The surface this nanobody covers on its target, a DUF4286 domain-containing protein from Flavobacteriales, is formed by two helical stretches and their adjoining loops, where hydrophobic side chains lie among polar and charged ones. All structures here are predicted, and every binding outcome is computed from them rather than measured.

Target sequence: MIYYNVTINIDQTVEQTWLSWMQNKHIAEVLATGLFQQARMVKIKTDQADGSTSYAVQYTADSMDDLDQYYREHAPRLREEGLQLFGDKMLAFRTELEHISDHYPQK

Starting nanobody: QVQLVESGGGLVRTGGSLRLSCAASGSVSSDYIAKWYRQAPGLQREWIATILDNGFANYASSVEGRFTGSRENEETVYLYLNNLEPEDTAVYYCEVFFLDEGKTYWGQGTQVTVSS

The predicted pose of the binder on its target:
């Protein structure tokens, strides 16, 4: 299980438009590639001095092979969509996470 | 049904200006993103400008400083083309994405021809 984690810092002047676009179009487009099982979107609750906000979208892939296929066949087009809409008002940082374990309260 | 109609194209000399418009009609909201593309003969379609629902605009480097996008009302998006050169000759298209509907619409295009 690999998590493709995209952390996005978004300028407050475009934040609501970006949220709508992510939830109504972009996440669905990424999932439509068939290379991810699901996506989770969260808001990072840390205040920024410049008024920007950070979010994370975590896409679940079965393997690094699927994620590598996404990078080759889809990622350039899908990343370009965000760049054309938001330019330098949207900054993205991407990490690849390997699932290790989940832990739950006992009793 | 949403329908997009581009207009304002024509023949202009080098250094001239044009104003393109993209009018959306039908049952539409004001919550949309508009994009302008162009396609020259024998080339792939090129993104040139985005105008967000709040009016903020972003441009391709090839046109930045010469072209200006604006929203002057809820139904019409404009692209002002200034200091035109022969390489700006193309069919210009608008694309509109309605945020709430989640659907994209395209216009049929308007021809811009820049003579030397």

Numbering runs sequentially along each chain, without an antibody scheme. At the start, the nanobody's CDR1 meets target T17, Q84 and L85, and its framework residue W47 rests on target Q84. CDR2 reaches from target T13, V14 and T17 across to the stretch between L83 and K89, while CDR3 lies along the target helix from T17 to K25. Each round mutates the best design so far and is compared with it.

What happens when the nanobody takes L52D, D53N and D100E? Predicted affinity falls sharply. In the starting CDR2, L52 nestles against target V14 and F86 and D53 hydrogen-bonds to target T17, while D100 in CDR3 only grazes target N24. The variant cannot be placed reliably on the target. A charge facing a hydrophobic patch is a plausible cause, though the mutations are not tested separately.

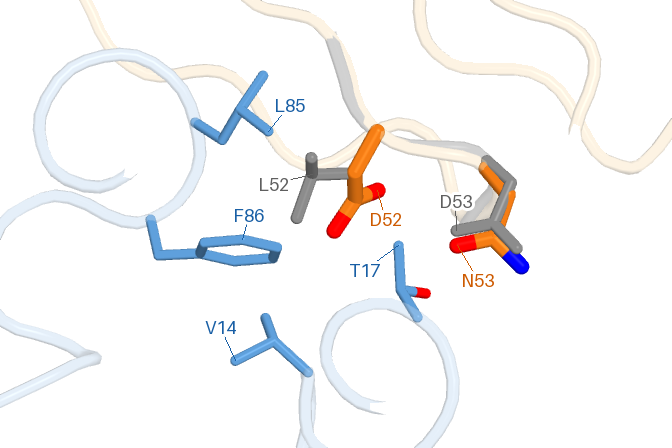
L52D and D53N overlaid on the earlier pose, with old side chains gray, new ones orange, and target V14, T17, L85 and F86 blue. Only one of the repeated predictions is pictured each time, with dashes for its possible hydrogen bonds; a bond that most other predictions lack is treated as absent in the text.

How do L52G, L99F and D100E fare? The calculation strongly disfavors them and finds no dependable binding arrangement. Glycine removes the side chain that covers target V14 and F86. In CDR3, phenylalanine puts a rigid ring where leucine meets target T17 and S20, and glutamate lengthens a peripheral residue. Either leucine replacement could spoil the fit.

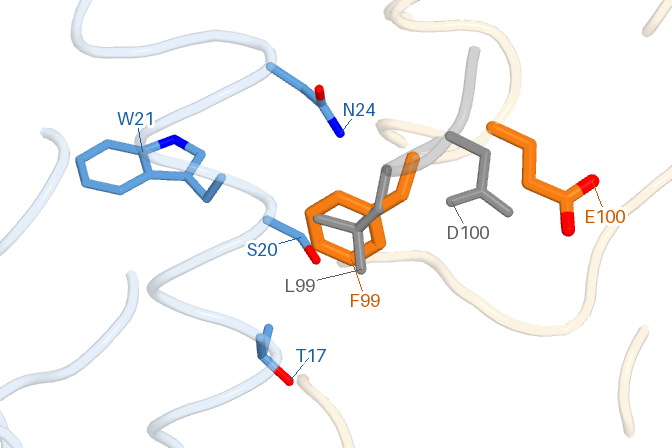
L99F and D100E overlaid on the earlier pose, beside target T17, S20, W21 and N24.

What comes of N58Q, F97D and L99Y? They are predicted to diminish binding greatly. Beforehand, N58 in CDR2 hydrogen-bonds to the backbone of target L83 and Q84, and F97 in CDR3 leans on target W21 and K25. The new contacts are uncertain, but a longer amide at 58, a charge at 97 and a larger ring at 99 could each interfere.

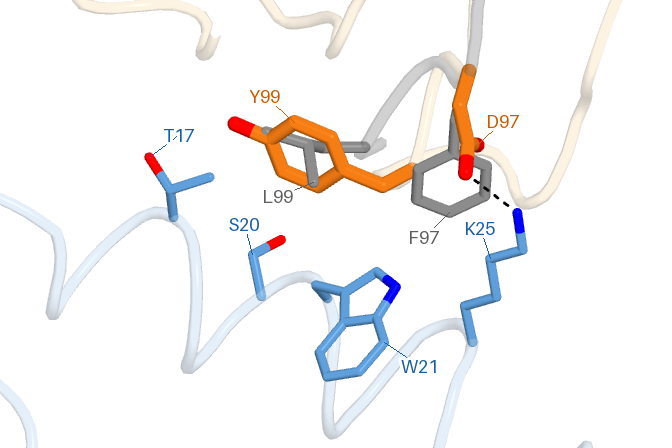
L99Y and F97D with target T17, S20, W21 and K25.

What do K35R, F56W and G102A do? Predicted affinity rises, and all three are carried forward. In CDR1, R35 keeps lysine's hydrogen bond to target Q84 and adds a salt bridge to target E81, although it approaches the like charge of target K25. In CDR2, W56 trades target V14 for F86 while staying against K89. In CDR3, A102 settles onto target N24, and T104 loses its hydrogen bond to target K25. No single mutation can be credited.

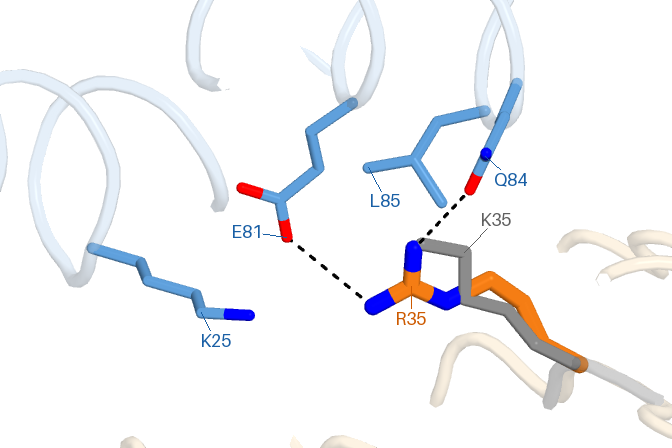
K35R among target K25, E81, Q84 and L85.

How does the design respond to R35G, L52N and N58L? The set is computed to be highly unfavorable, with no trustworthy placement on the target. It removes the salt bridge to target E81, makes the residue facing target V14 and F86 polar, and discards the amide that bonds to the backbone of target L83 and Q84. Any of these may contribute.

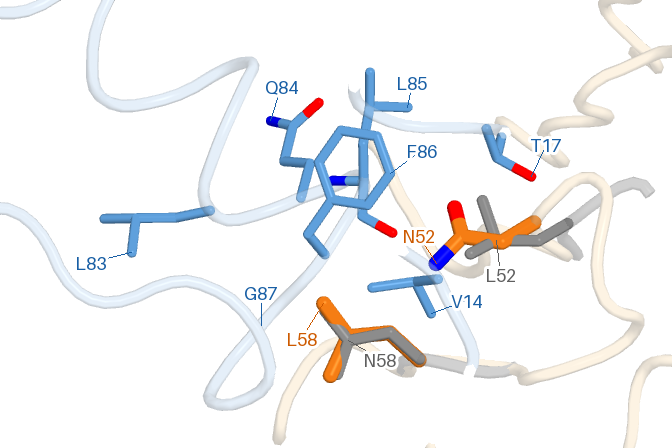
N58L and L52N overlaid on the earlier pose, near target V14, T17 and L83 through G87.

What does K103E do? Predicted affinity stays about level, and the mutation is not kept. Neither lysine nor glutamate at this CDR3 position touches the target consistently, which probably explains why reversing the charge matters so little.

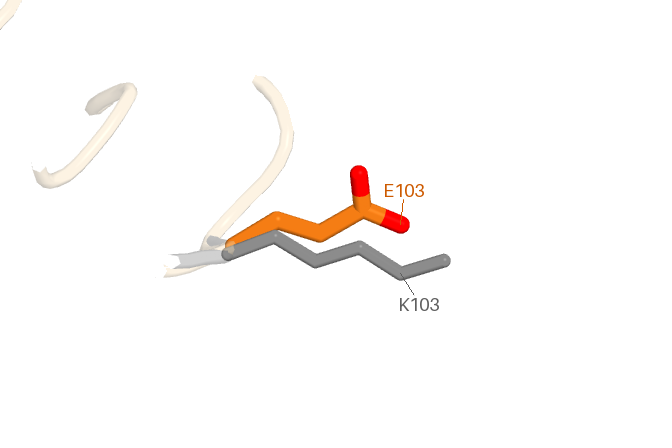
K103E, with no target residue near enough to draw.

What follows from I33N and L99T? Predicted affinity drops steeply. In the best design so far, I33 of CDR1 sits against target T17, W21 and L85, and L99 against target S20 and W21. The variant's position is unresolved, but smaller, more polar side chains would likely cover this partly hydrophobic surface poorly.

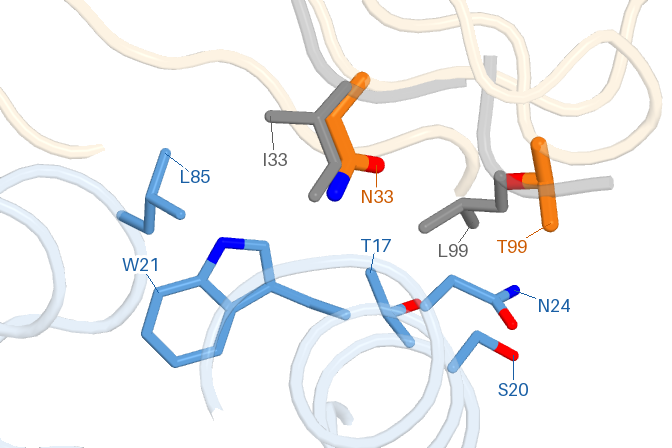
L99T and I33N overlaid on the earlier pose, with target T17, S20, W21, N24 and L85.

How does L52F fare alone? It is heavily disfavored by the calculation, which yields no convincing complex. Phenylalanine is hydrophobic like leucine, so the site beside target V14 and F86 appears to select for size and shape as well.

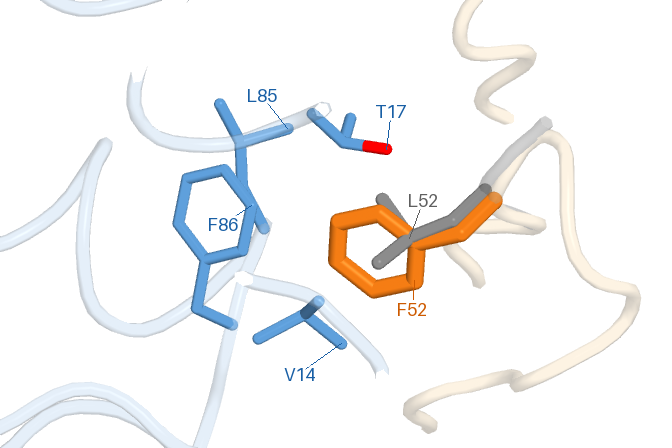
L52F overlaid on the earlier pose, against target V14, T17, L85 and F86.

What is the effect of D53P? It is predicted to boost binding and joins the best design so far. Proline gives up aspartate's hydrogen bond to target T17 but still rests against that residue. The contacts alone do not explain the gain. Proline may stiffen CDR2 in a suitable shape, or spare the cost of partly burying a charge.

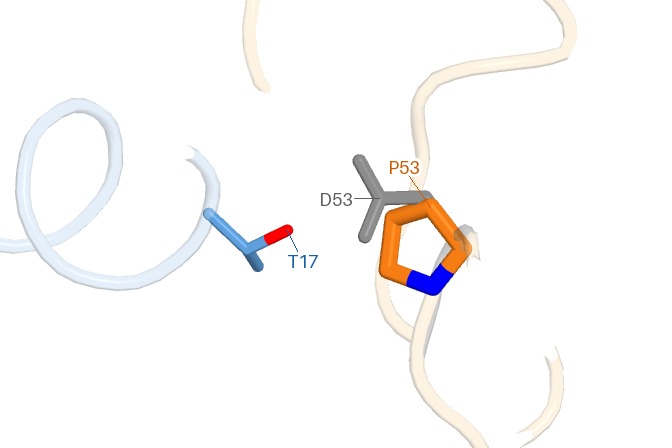
D53P next to target T17.

Where does N58R lead? Predicted affinity falls. Asparagine hydrogen-bonds to the backbone of both target L83 and Q84, whereas arginine keeps the L83 bond and lies against target G87. The short amide seems better spaced for this stretch of backbone.

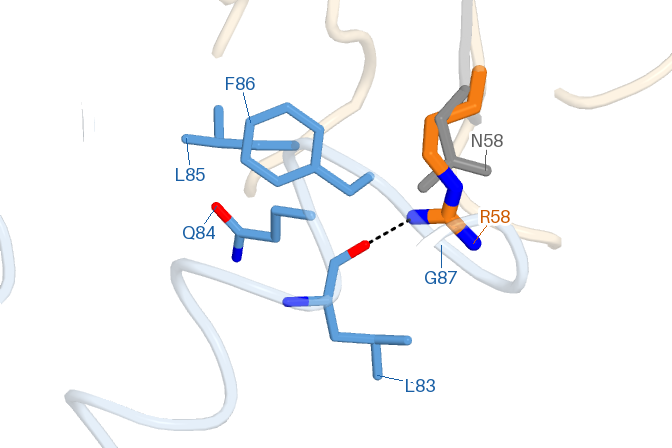
N58R alongside target L83 through G87.

What happens with A34S, R35K and D100E? Computed binding is essentially unchanged, so none is retained. Nanobody position 34 makes no lasting contact either way, and E100 merely brushes target N24. K35 loses the salt bridge to target E81 and the close approach to target K25, while keeping its contacts with target Q84 and L85. The lost attraction and repulsion may roughly cancel.

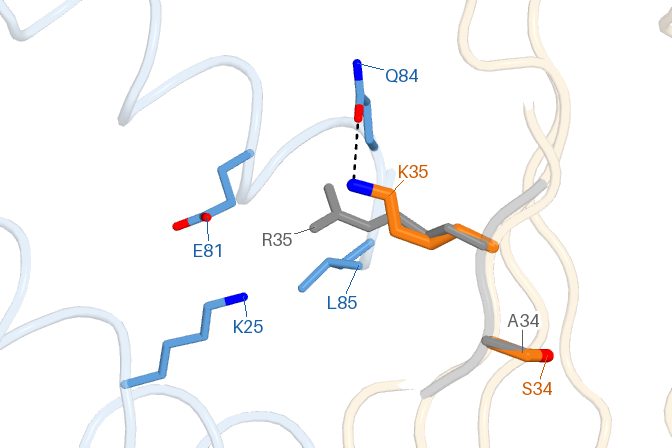
R35K and A34S with target K25, E81, Q84 and L85.

How does R35Y compare? It is computed to be unfavorable. Tyrosine still touches target L85 but makes neither the salt bridge to target E81 nor the hydrogen bond to target Q84. Its rigid ring may suit this polar margin less well than a flexible side chain.

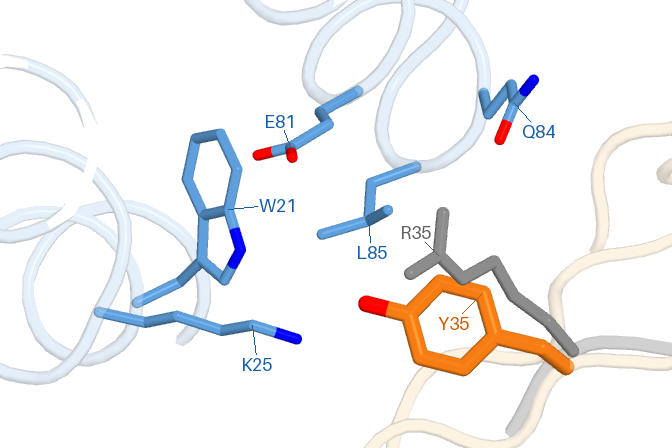
R35Y near target W21, K25, E81, Q84 and L85.

What does F97M bring? Predicted affinity holds steady, and F97 stays. Methionine lies against target K25 as phenylalanine does, suggesting that either can cover the hydrocarbon part of that lysine. Elsewhere, nanobody I33 loses touch with target W21, and R35 is no longer close to target K25.

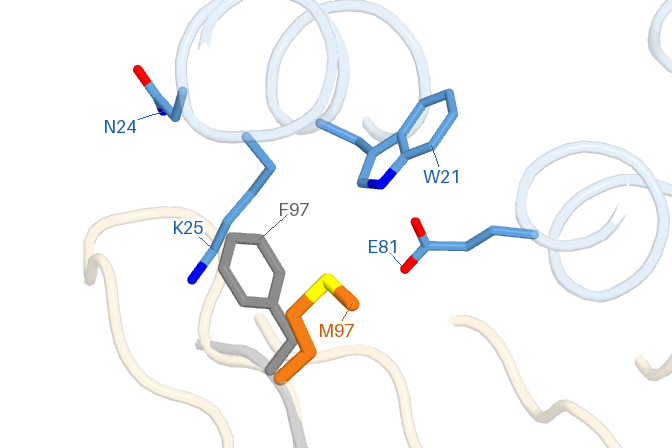
F97M with target W21, N24, K25 and E81.

What results from N54K, N58L and F97Y? The calculation disfavors this round. In CDR2, K54 loses asparagine's hydrogen bond to the backbone of target T13, and L58 exchanges its backbone bonds for packing against target Q84 and F86. Y97 stays on target K25, while nanobody W56 parts from target F86. The missing hydrogen bonds are a likely cost, though no mutation is isolated.

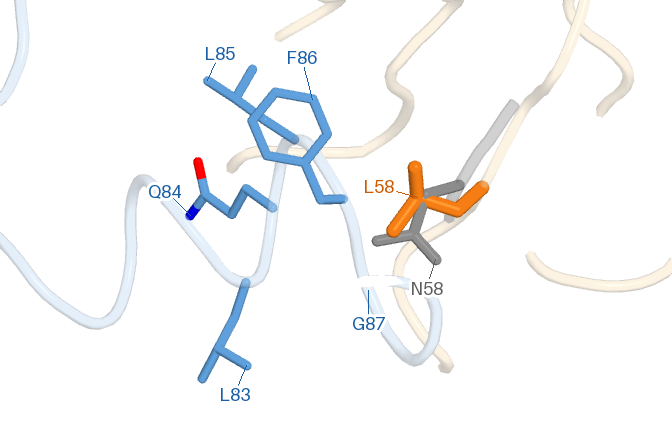
N58L beside target L83 through G87.

How do R35Q and F97Y fare together? They are favored by the calculation, and both are carried forward. Neutral Q35 keeps contact with target L85, shedding the bonds to target E81 and Q84 along with the like-charge approach to K25. Y97 lies against target W21 as well as K25. Nanobody I33 and L99 both leave target W21, and L99 gains target T17 while losing its backbone bond to N24. Less repulsion and broader aromatic packing may both help, but their shares are unknown.

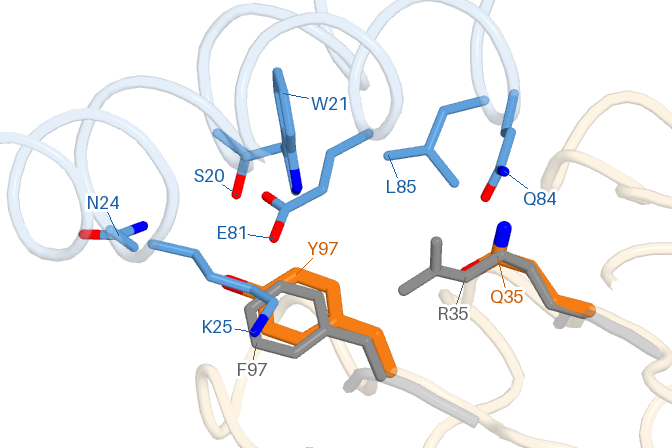
R35Q and F97Y among target W21, K25, E81, Q84 and L85.

What do L52F and Y97F produce? Predicted affinity plunges. F52 touches target T17 and L85 in addition to V14 and F86, but nanobody I33 loses target L85, and F97 lacks tyrosine's contact with target W21. Given the earlier round with L52F alone, crowding at position 52 is a reasonable suspect despite its extra contacts.

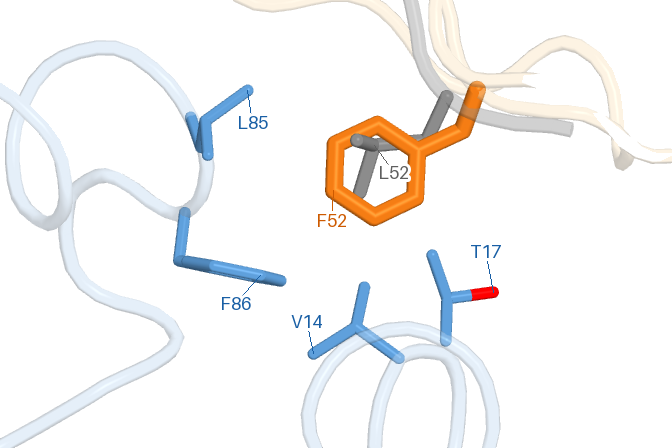
L52F with target V14, T17, L85 and F86.

What about Y97V? It is predicted to diminish binding. Valine still meets target K25 but no longer W21. Nanobody L99 regains target W21 and its backbone bond to target N24, yet this apparently does not make up for valine's shorter reach.

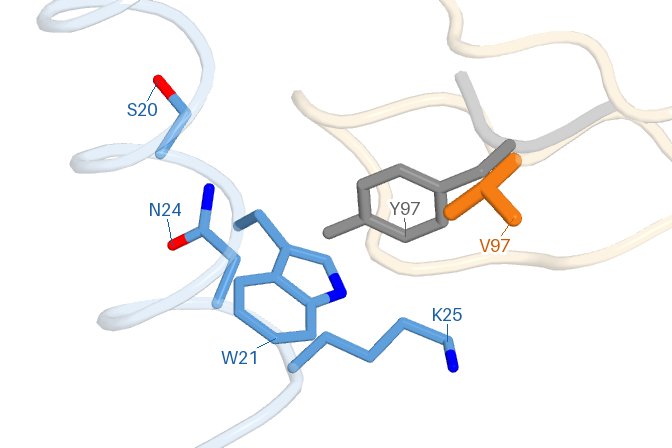
Y97V near target S20, W21, N24 and K25.

How does N58W turn out? It is computed to be very unfavorable. Tryptophan keeps the backbone bond to target Q84, loses the one to L83 and presses on G87. Nearby, nanobody W56 leaves target F86 and touches T13, which suggests that the bulky ring also unsettles its neighbor.

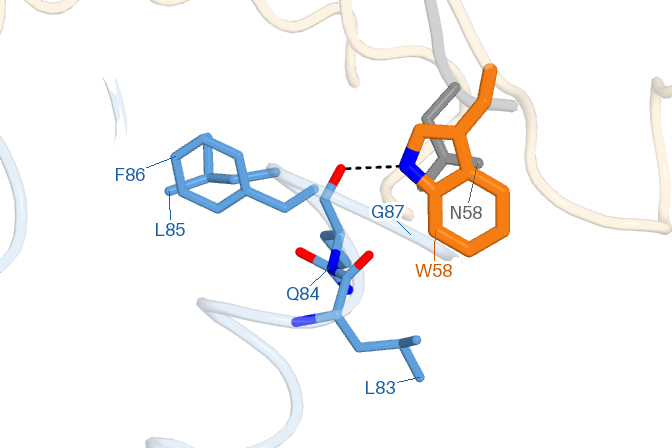
N58W along target L83 through G87.

What comes of T50V, Y97W and L99K? Predicted affinity falls a long way. In CDR2, V50 still meets target L85 but lacks threonine's hydroxyl and its bond to the backbone of target Q84. W97 spreads over target S20, W21, N24 and K25, and K99 touches target S20 in place of T17. The lost bond, the larger ring or the added charge could each be responsible.

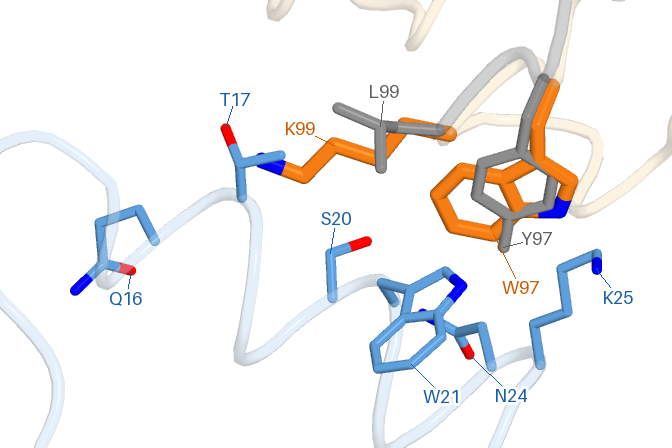
Y97W and L99K with target Q16, T17, S20, W21, N24 and K25.

The best design overall comes from the R35Q and F97Y round. Relative to the start it carries K35Q, D53P, F56W, F97Y and G102A, with a confidently modelled interface and far better predicted binding.

Final nanobody: QVQLVESGGGLVRTGGSLRLSCAASGSVSSDYIAQWYRQAPGLQREWIATILPNGWANYASSVEGRFTGSRENEETVYLYLNNLEPEDTAVYYCEVYFLDEAKTYWGQGTQVTVSS

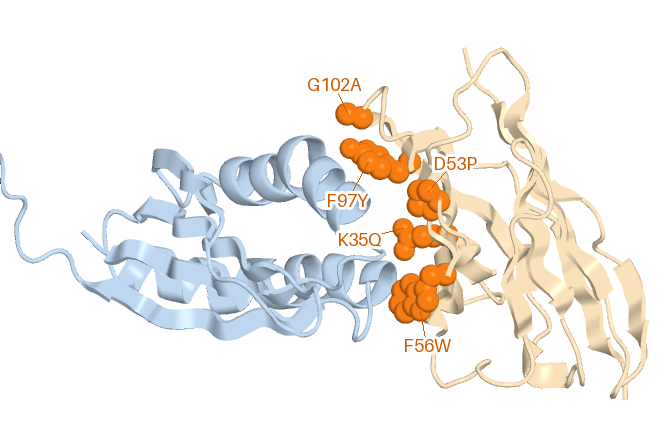
The whole final complex, with the target pale blue, the nanobody pale orange and the side chains that differ from the start as orange spheres.

Against this target, the predictions favor closely fitted hydrophobic side chains combined with short polar ones that bond to exposed backbone. Nanobody L52 covers target V14 and F86, I33 covers target T17 and L85, and P53 and L99 rest on target T17. N58 bonds to the backbone of target L83 and Q84, T50 to that of target Q84, and N54 to that of target T13. Aromatic residues complete the interface, with Y97 on target W21 and K25, W56 on target F86 and K89, and W47 on target Q84. Position 35 appears to suit a flexible polar side chain that need not be charged.

Single mutations support the choices at nanobody positions 52, 53, 58 and 97 most directly. The predictions argue against an aromatic ring at 35 or 52, a bulky replacement for N58 and a short side chain at 97. Less certainly, because those mutations come in groups, they also discourage making positions 33, 52 or 99 polar and giving up the hydrogen bonds from T50 and N54.